Q: What is the target, and where does the binder sit?

A: It is a DUF2291 family protein from Escherichia coli. A helical, 73-residue minibinder lies across a site formed by helices, strands and loops.

Q: Here is the target sequence: ADRNRSHWSTSKTPSYTKSVSWQHHPVAELMAALQAEKDVDAACKTLGYRSQEENPCIFYVKVEGSITNIDAKSRSGKMTITDISGTNIVVQTGPTLRGTLLRDAYKGASYEHFNDQVLFGEYGRAINEQAINMIQSAKLKTGETVQVYGVFSAWDIPQTIPDITPAKIARAGGE

And the starting binder: MSEEELREIVLEFFRENGREELLERFASEEEPGFFFFELLDRLAEFMKRRAGDNFSPQDEQRAFILFLKFFSQ

Computed backbone of the complex, before any changes:
């Protein structure tokens, strides 16, 4: 026989299907849905995630639009994405990505699950570094149309779109 | 599990998927935006199948760190 089908690592073709646990929302739809919620606690149950109730809620978003400004003069660089409605959304671009938001956004690796402070910190730095390195290598420029997949956290229902911490920025099928 | 055992599992995961191919897919417009988290989910699933009940949550997190460092090289 030319195949060993009982050994999963040698016989399976990889598949990259999005799981339900990684749902995200176009940012305008999310902001509208958030304004309809009683408070952030209610919003988090239906629209976001946090591993503990005392944490701010994390929301998963997609932003699509044109890069209208890049501020790369500091290590905490940012870009402005202007969507089709003319809304400006600020996205962190590094090379330094501050905070732990990407670490805290991955549901499969909460602190409560692993219970090791040193490893949790090391993992947090590693996930930030991987995300920002990929974004920096893209060499994005003003005028390009992009899709940004990212997160923000909130203690209260936000009235304006918070700065986005990116997980990925991709050029949208442009010319 | 030892560091060597964890490294072997992560390397086996990469051998099955191809590290350079994963990097190209991650940069591709074709891959969905939280692809990175999806890969961590798949690594966790692979470890569970490969090691069964022989790994701890700390082993899982150590494998994630190894994956992220190796993936970015």
């Amino acid at each position: 026989a030319d195949r060993n089908r009982s050994h999963w690592s040698t016989s399976k073709t990889p598949s990259y299907t999005k799981s339900v646990s990684w749902q995200h929302h176009p940012v305008a739809e999310l902001m509208a849905a958030l304004q309809a919620e009683k408070d952030v606690d209610a919003a988090c149950k239906t629209l976001g995630y946090r591993s503990q109730e005392e944490n701010p809620c994390i929301f998963y978003v997609k932003v699509e639009g044109s890069i209208t400004n890049i501020d790369a003069k500091s290590r905490s660089g940012k870009m402005t994405i202007t969507d089709i409605s003319g809304t400006n959304i600020v996205v962190q671009t590094g090379p330094t990505l501050r905070g732990t938001l990407l670490r805290d956004a991955y549901k499969g690796a909460s602190y409560e699950h692993f219970n090791d402070q040193v490893l949790f910190g090391e993992y947090g730095r590693a996930i930030n570094e991987q995300a920002i390195n990929m974004i920096q290598s893209a060499k994005l420029k003003t005028g390009e149309t992009v899709q940004v997949y990212g997160v923000f956290s909130a203690w209260d229902i936000p009235q304006t779109i918070p700065d986005i911490t990116p997980a990925k920025i991709a050029r949208a099928g442009g010319e | 599990m030892s560091e060597e055992e964890l490294r072997e599992i992560v390397l086996e995961f990469f051998r099955e998927n191809g590290r350079e191919e994963l990097l190209e897919r991650f940069a591709s417009e074709e891959e969905p935006g939280f692809f990175f988290f999806e890969l961590l989910d798949r690594l966790a699933e692979f470890m569970k199948r490969r090691a069964g009940d022989n790994f701890s949550p700390q082993d899982e997190q150590r494998a994630f760190i190894l994956f992220l460092k190796f993936f970015s090289q």

What holds them together?

A: All structures and binding effects here are computed, not measured, and reflect a model's assessment of the predicted interface. Binder helix 2 hydrogen-bonds to target Lys168, helix 3 meets target Trp22 and Tyr106, and helix 4 runs along target Phe114, Leu119, Tyr123 and Gln130.

Q: Is binding preserved, improved or reduced following the binder mutation Pro57 to Gln?

A: Reduced, the prediction says. Proline in helix 4 rests on target Phe114, whereas glutamine meets His113. The binder shifts, and its Gln58 and Glu60 lose hydrogen bonds to that loop. The starting design remains the incumbent, the best so far.

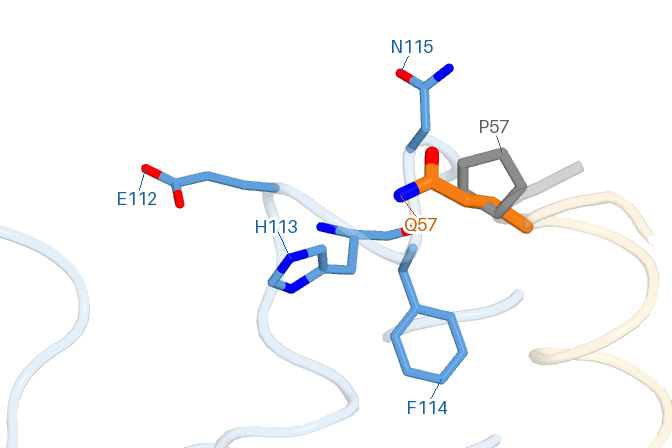
Pro57 to Gln, with the old side chain gray, the new one orange, and target residues including His113 and Phe114 blue. Here and below, any dashes link polar atoms that lie close in one sampled model; a bond that most other predictions lack is treated as absent in the text.

Q: Is Glu31 to Thr likely to make the binder stickier?

A: Yes, it is predicted to be stickier, and this mutant becomes the incumbent. The loop glutamate only grazes target Lys168, while threonine hydrogen-bonds to it through the backbone, suggesting that loop geometry matters more than charge here.

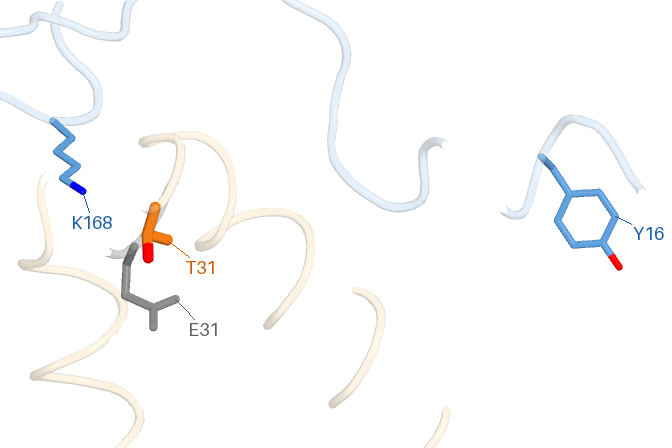
Glu31 to Thr near target Tyr16 and Lys168.

Q: Would it bind better or worse after Phe64 to Gln?

A: Neither, predicted binding is similar, so the incumbent stays. The helix 4 ring touches target Tyr106, Ala109, Phe114 and Tyr123. Glutamine keeps only Tyr123 but adds a hydrogen bond to it, which may offset the lost packing.

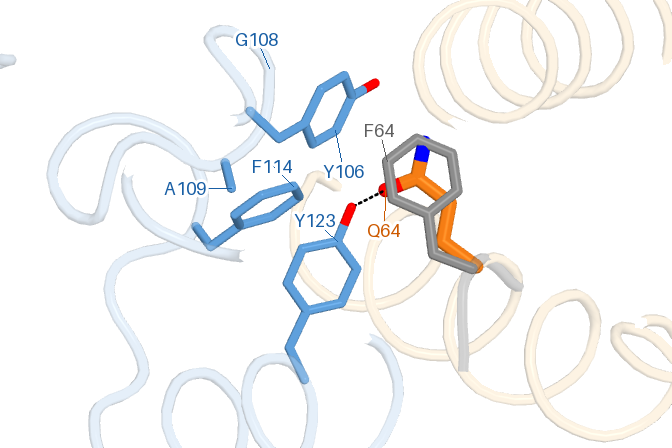
Phe64 to Gln among target Tyr106, Phe114 and Tyr123.

Q: Does Phe34 to Pro disrupt association?

A: No, modelled association is promoted, and the mutation joins Thr31 in the incumbent. Phenylalanine lies against target residues including His24, Tyr60 and Tyr149; proline instead meets target Trp22. The binder resettles: its Ala27 and Glu29 replace Ser28 in backbone bonding to target Lys168, and its Glu30 reaches Tyr149. Proline often suits a helix's first turn, as here in helix 3, and may favor this arrangement.

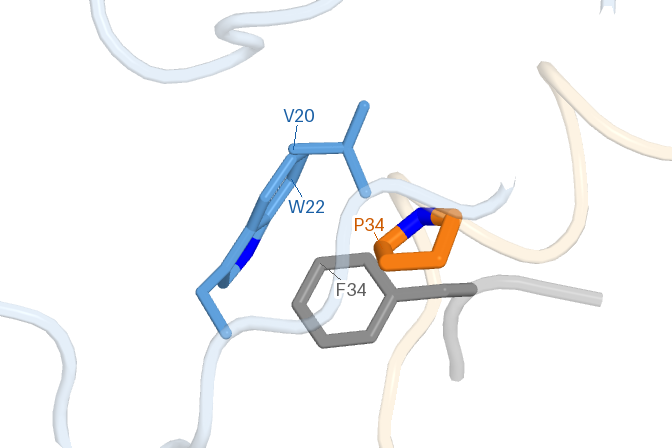
Phe34 to Pro beside target Val20 and Trp22, with the old binder laid onto the new pose.

Q: Would the Ser72 to Thr mutant hurt the binder's grip?

A: Yes, it is expected to weaken binding greatly. Serine, at the end of helix 4, touches target Gln130 and Met134 and hydrogen-bonds to Asn133. Threonine retains only Gln130 and the binder moves, perhaps because the added methyl fits poorly.

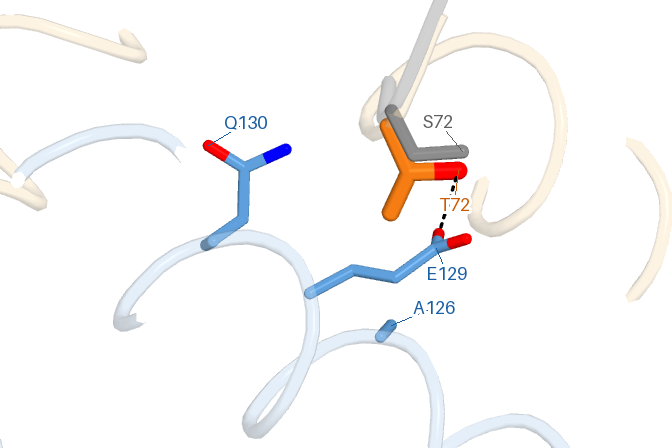
Ser72 to Thr near target Glu129 and Gln130, with the old binder laid onto the new pose.

Q: Is binding preserved, improved or reduced following Ile65 to Thr?

A: Sharply reduced, by prediction. Isoleucine in mid-helix 4 nestles against target Glu122 and Tyr123, and the mutant cannot be placed reliably. A smaller, polar side chain probably sacrifices important nonpolar packing.

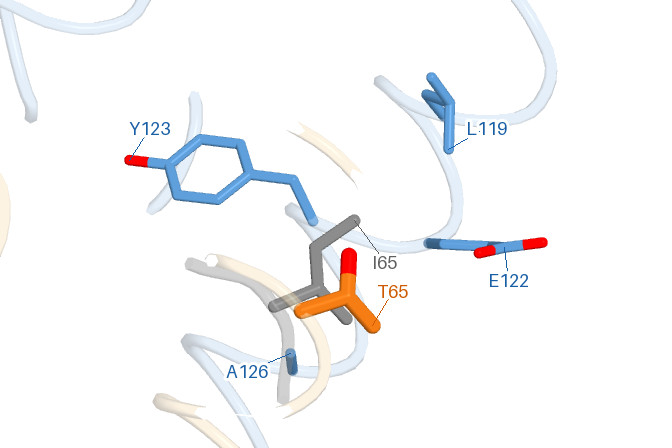
Ile65 to Thr by target Glu122 and Tyr123, with the mutant laid onto the earlier pose.

Q: Is Lys69 to Arg likely to make the binder stickier?

A: No, computed binding is about unchanged, so lysine stays. It skims target Ala126 from helix 4. Arginine packs there and forms a salt bridge with Glu129, but nearness to the target's positive Arg125 may cancel the benefit.

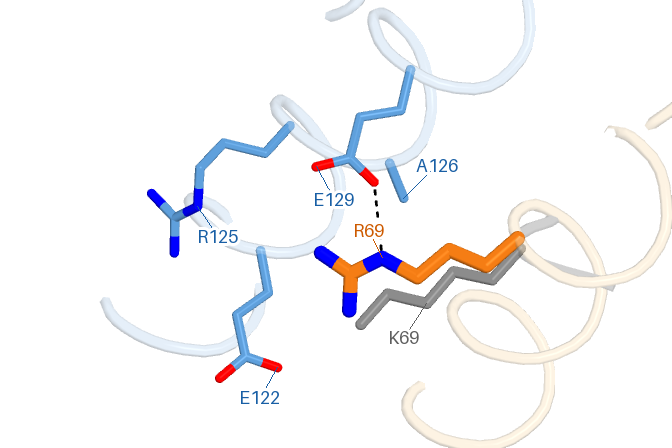
Lys69 to Arg near target Arg125, Ala126 and Glu129.

Q: Would it bind better or worse after Ser72 to Asn?

A: Far worse, apparently, in the model. Asparagine keeps serine's neighbors but moves the hydrogen bond from target Asn133 to Gln130. Together with threonine's result, this suggests little room for anything larger than serine.

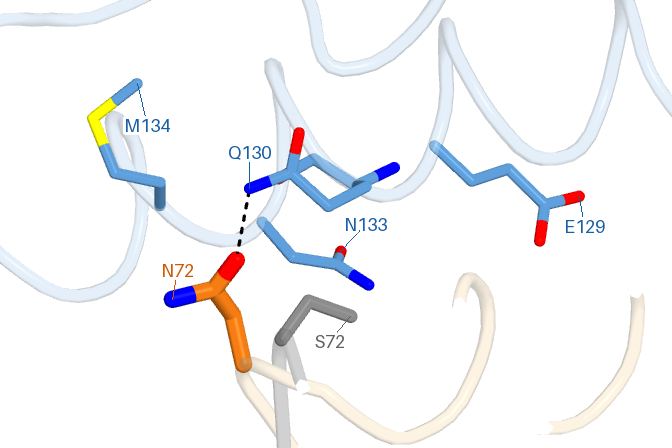
Ser72 to Asn beside target Gln130, Asn133 and Met134.

Q: Does Gln61 to Ile disrupt association?

A: No, predicted association is essentially unaffected, and the incumbent stands. This helix 4 position loses its hydrogen bond to the backbone of target His113 but still contacts Phe114 and Leu119, where nonpolar packing may compensate.

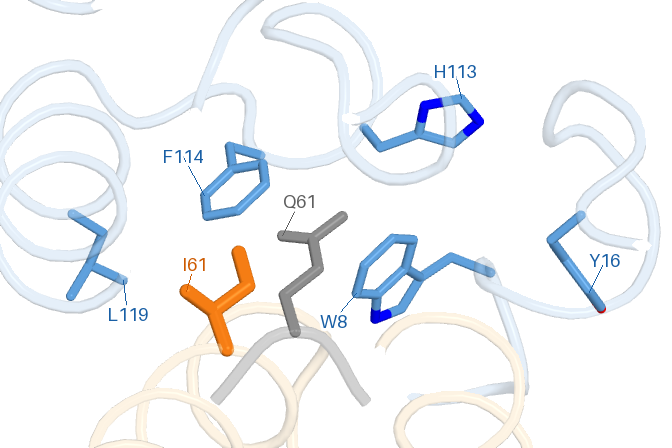
Gln61 to Ile among target His113, Phe114 and Leu119.

Q: Would the Glu29 to Pro mutant hurt the grip?

A: Yes, modelled binding weakens severely. This loop position loses its backbone hydrogen bond to target Lys168, as does binder Ala27, and the pose changes. Proline's rigidity and lack of a backbone NH are plausible causes.

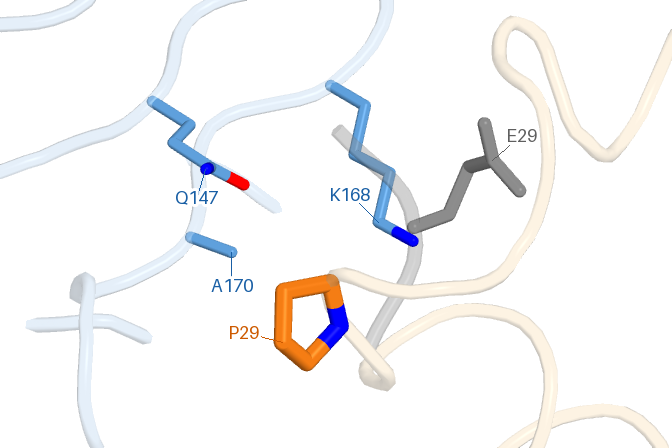
Glu29 to Pro near target Gln147, Lys168 and Ala170, with the old binder laid onto the new pose.

Q: Is binding preserved, improved or reduced following Phe26 to Arg?

A: Greatly reduced in the prediction. Phenylalanine in helix 2 lies against target Met134 and Lys168, with a backbone bond to the latter. In a shifted pose, arginine touches Gln130 and bonds to the backbone of Ala167. Its charged tip seems a poor substitute for a ring against methionine.

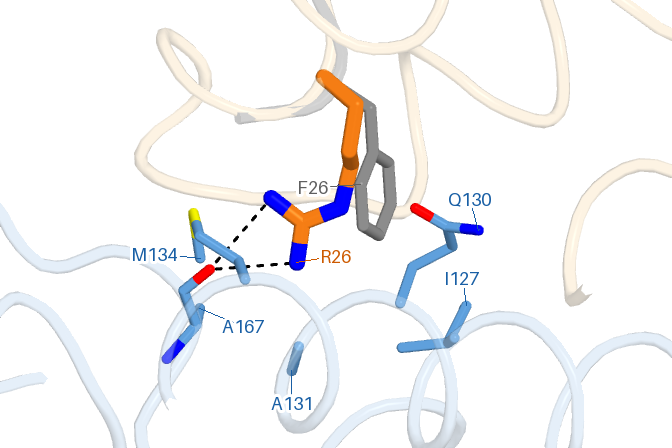
Phe26 to Arg near target Gln130, Met134 and Ala167, with the old binder laid onto the new pose.

Q: Is Phe37 to Leu likely to make the binder stickier?

A: No, it is predicted to be much less sticky. The helix 3 ring sits among target Trp22, Tyr106, Gly108 and Ala109. Leucine trades Trp22 and Gly108 for other neighbors as the binder moves, and binder Phe26 loses Met134 and Lys168. Aromatic shape seems to matter beyond hydrophobicity.

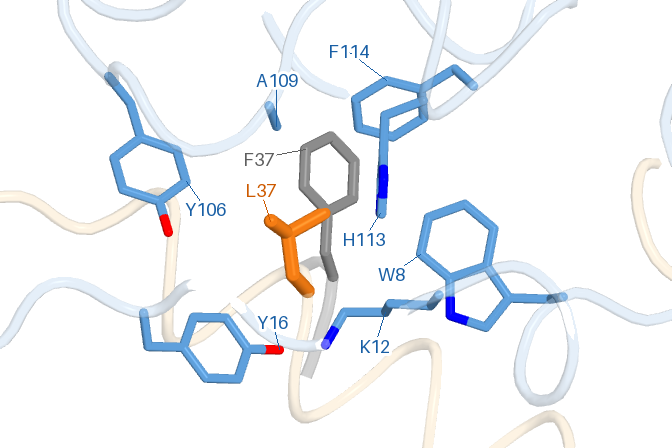
Phe37 to Leu near target Trp8, Tyr16 and Tyr106, with the old binder laid onto the new pose.

Q: Would it bind better or worse after Asp41 to Glu?

A: Much worse, as computed, with no trustworthy placement. Although this helix 3 aspartate hydrogen-bonds to target Trp22 and Tyr106 in the starting design, it has no consistent partner in the incumbent, so contacts don't explain the drop.

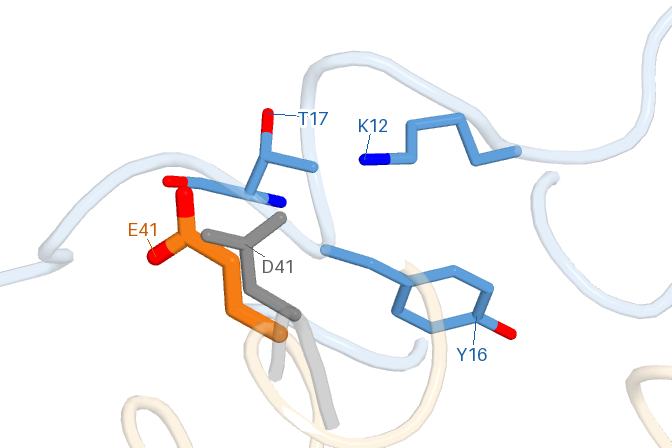
Asp41 to Glu near target Lys12 and Tyr16, with the mutant laid onto the earlier pose.

Q: Does Gly33 to Asn disrupt association?

A: Yes, predicted association is strongly disrupted. Both residues merely brush target Trp22 and Tyr106, and binder Phe26 loses packing against Lys168. That hardly explains so large an effect; the start of helix 3 may need glycine's backbone freedom.

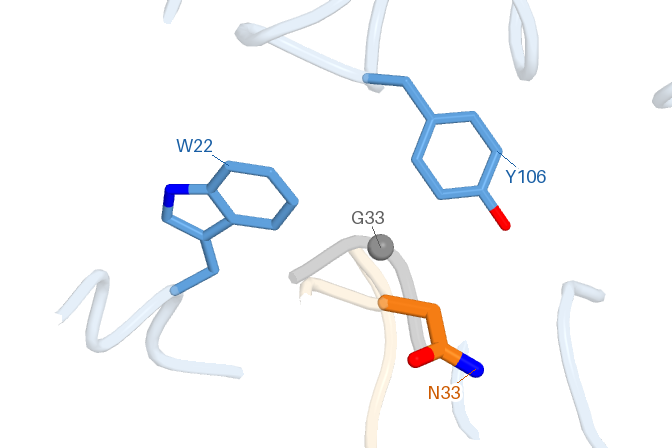
Gly33 to Asn beside target Trp22 and Tyr106.

Q: Would the Glu60 to Leu mutant hurt the grip?

A: No, binding is expected to hold steady, probably because neither residue at this helix 4 position engages the target consistently. Glutamate stays.

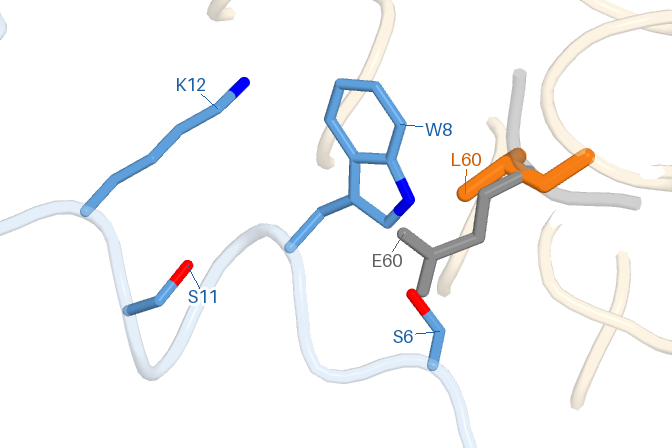
Glu60 to Leu near target Trp8 and Lys12.

Q: Is binding preserved, improved or reduced following Leu68 to Met?

A: Preserved in the model, leaving the incumbent in place. Methionine keeps helix 4 against target Ala126 and Ile127 and exchanges Tyr123 for Gln130, seemingly an even trade between similar nonpolar side chains.

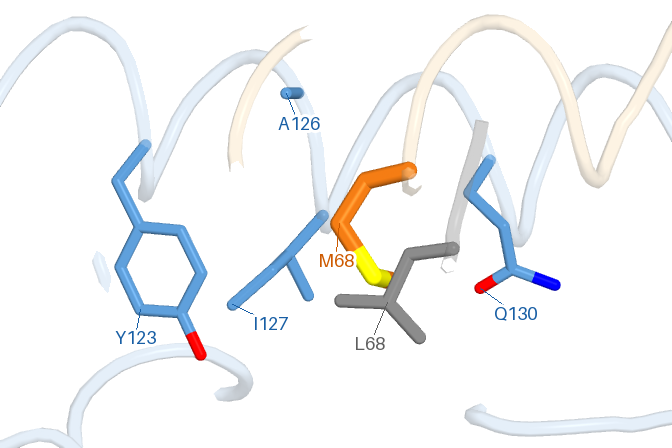
Leu68 to Met among target Tyr123, Ala126, Ile127 and Gln130.

Q: Is Gln61 to Trp likely to make the binder stickier?

A: Yes, it is predicted to be stickier and becomes the incumbent. Tryptophan keeps glutamine's bond to the target's His113 backbone and its contacts with Phe114 and Leu119, adding packing against Ala109 and His113. Binder Gln58 also bonds to the Phe114 backbone. Unlike isoleucine, tryptophan offers both a broad ring and a hydrogen-bond donor, which may explain the gain.

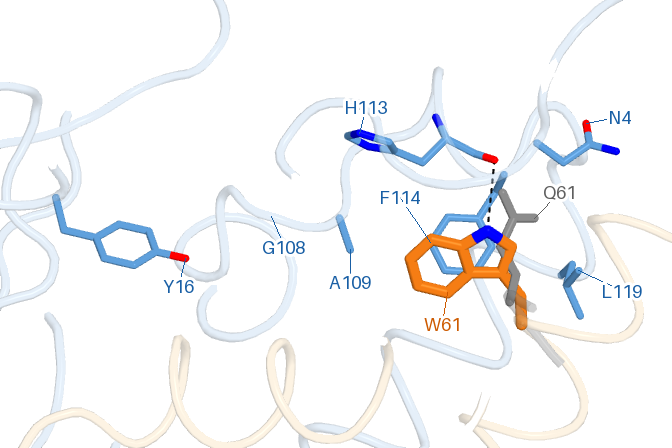
Gln61 to Trp among target Ala109, His113, Phe114 and Leu119.

Q: Which design is best overall?

A: The one combining Glu31 to Thr, Phe34 to Pro and Gln61 to Trp, predicted to bind far better than the start: MSEEELREIVLEFFRENGREELLERFASEETPGPFFFELLDRLAEFMKRRAGDNFSPQDEWRAFILFLKFFSQ

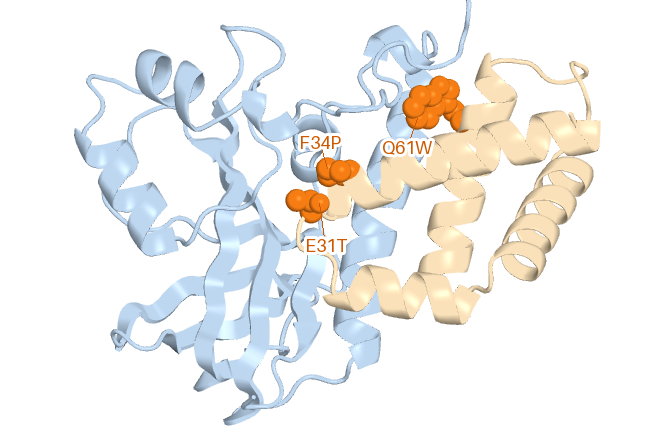
The final complex, with the target pale blue, the binder pale orange and the mutated side chains as orange spheres.

Q: What does this target want from a binder?

A: The predictions favor aromatic rings at binder position 26 against target Met134, at 37 against target Trp22 and Tyr106, and at 61, where tryptophan also bonds to target His113. They favor nonpolar side chains at 65 and 68 along the target's Tyr123 helix, plus Thr31 and Pro34 with the nearby binder backbone bonding to target Lys168.

Binder positions 60, 64 and 69 appear more tolerant. The predictions argue against enlarging Gly33 or Ser72, lengthening Asp41, or placing proline at 29, glutamine at 57 or threonine at 65.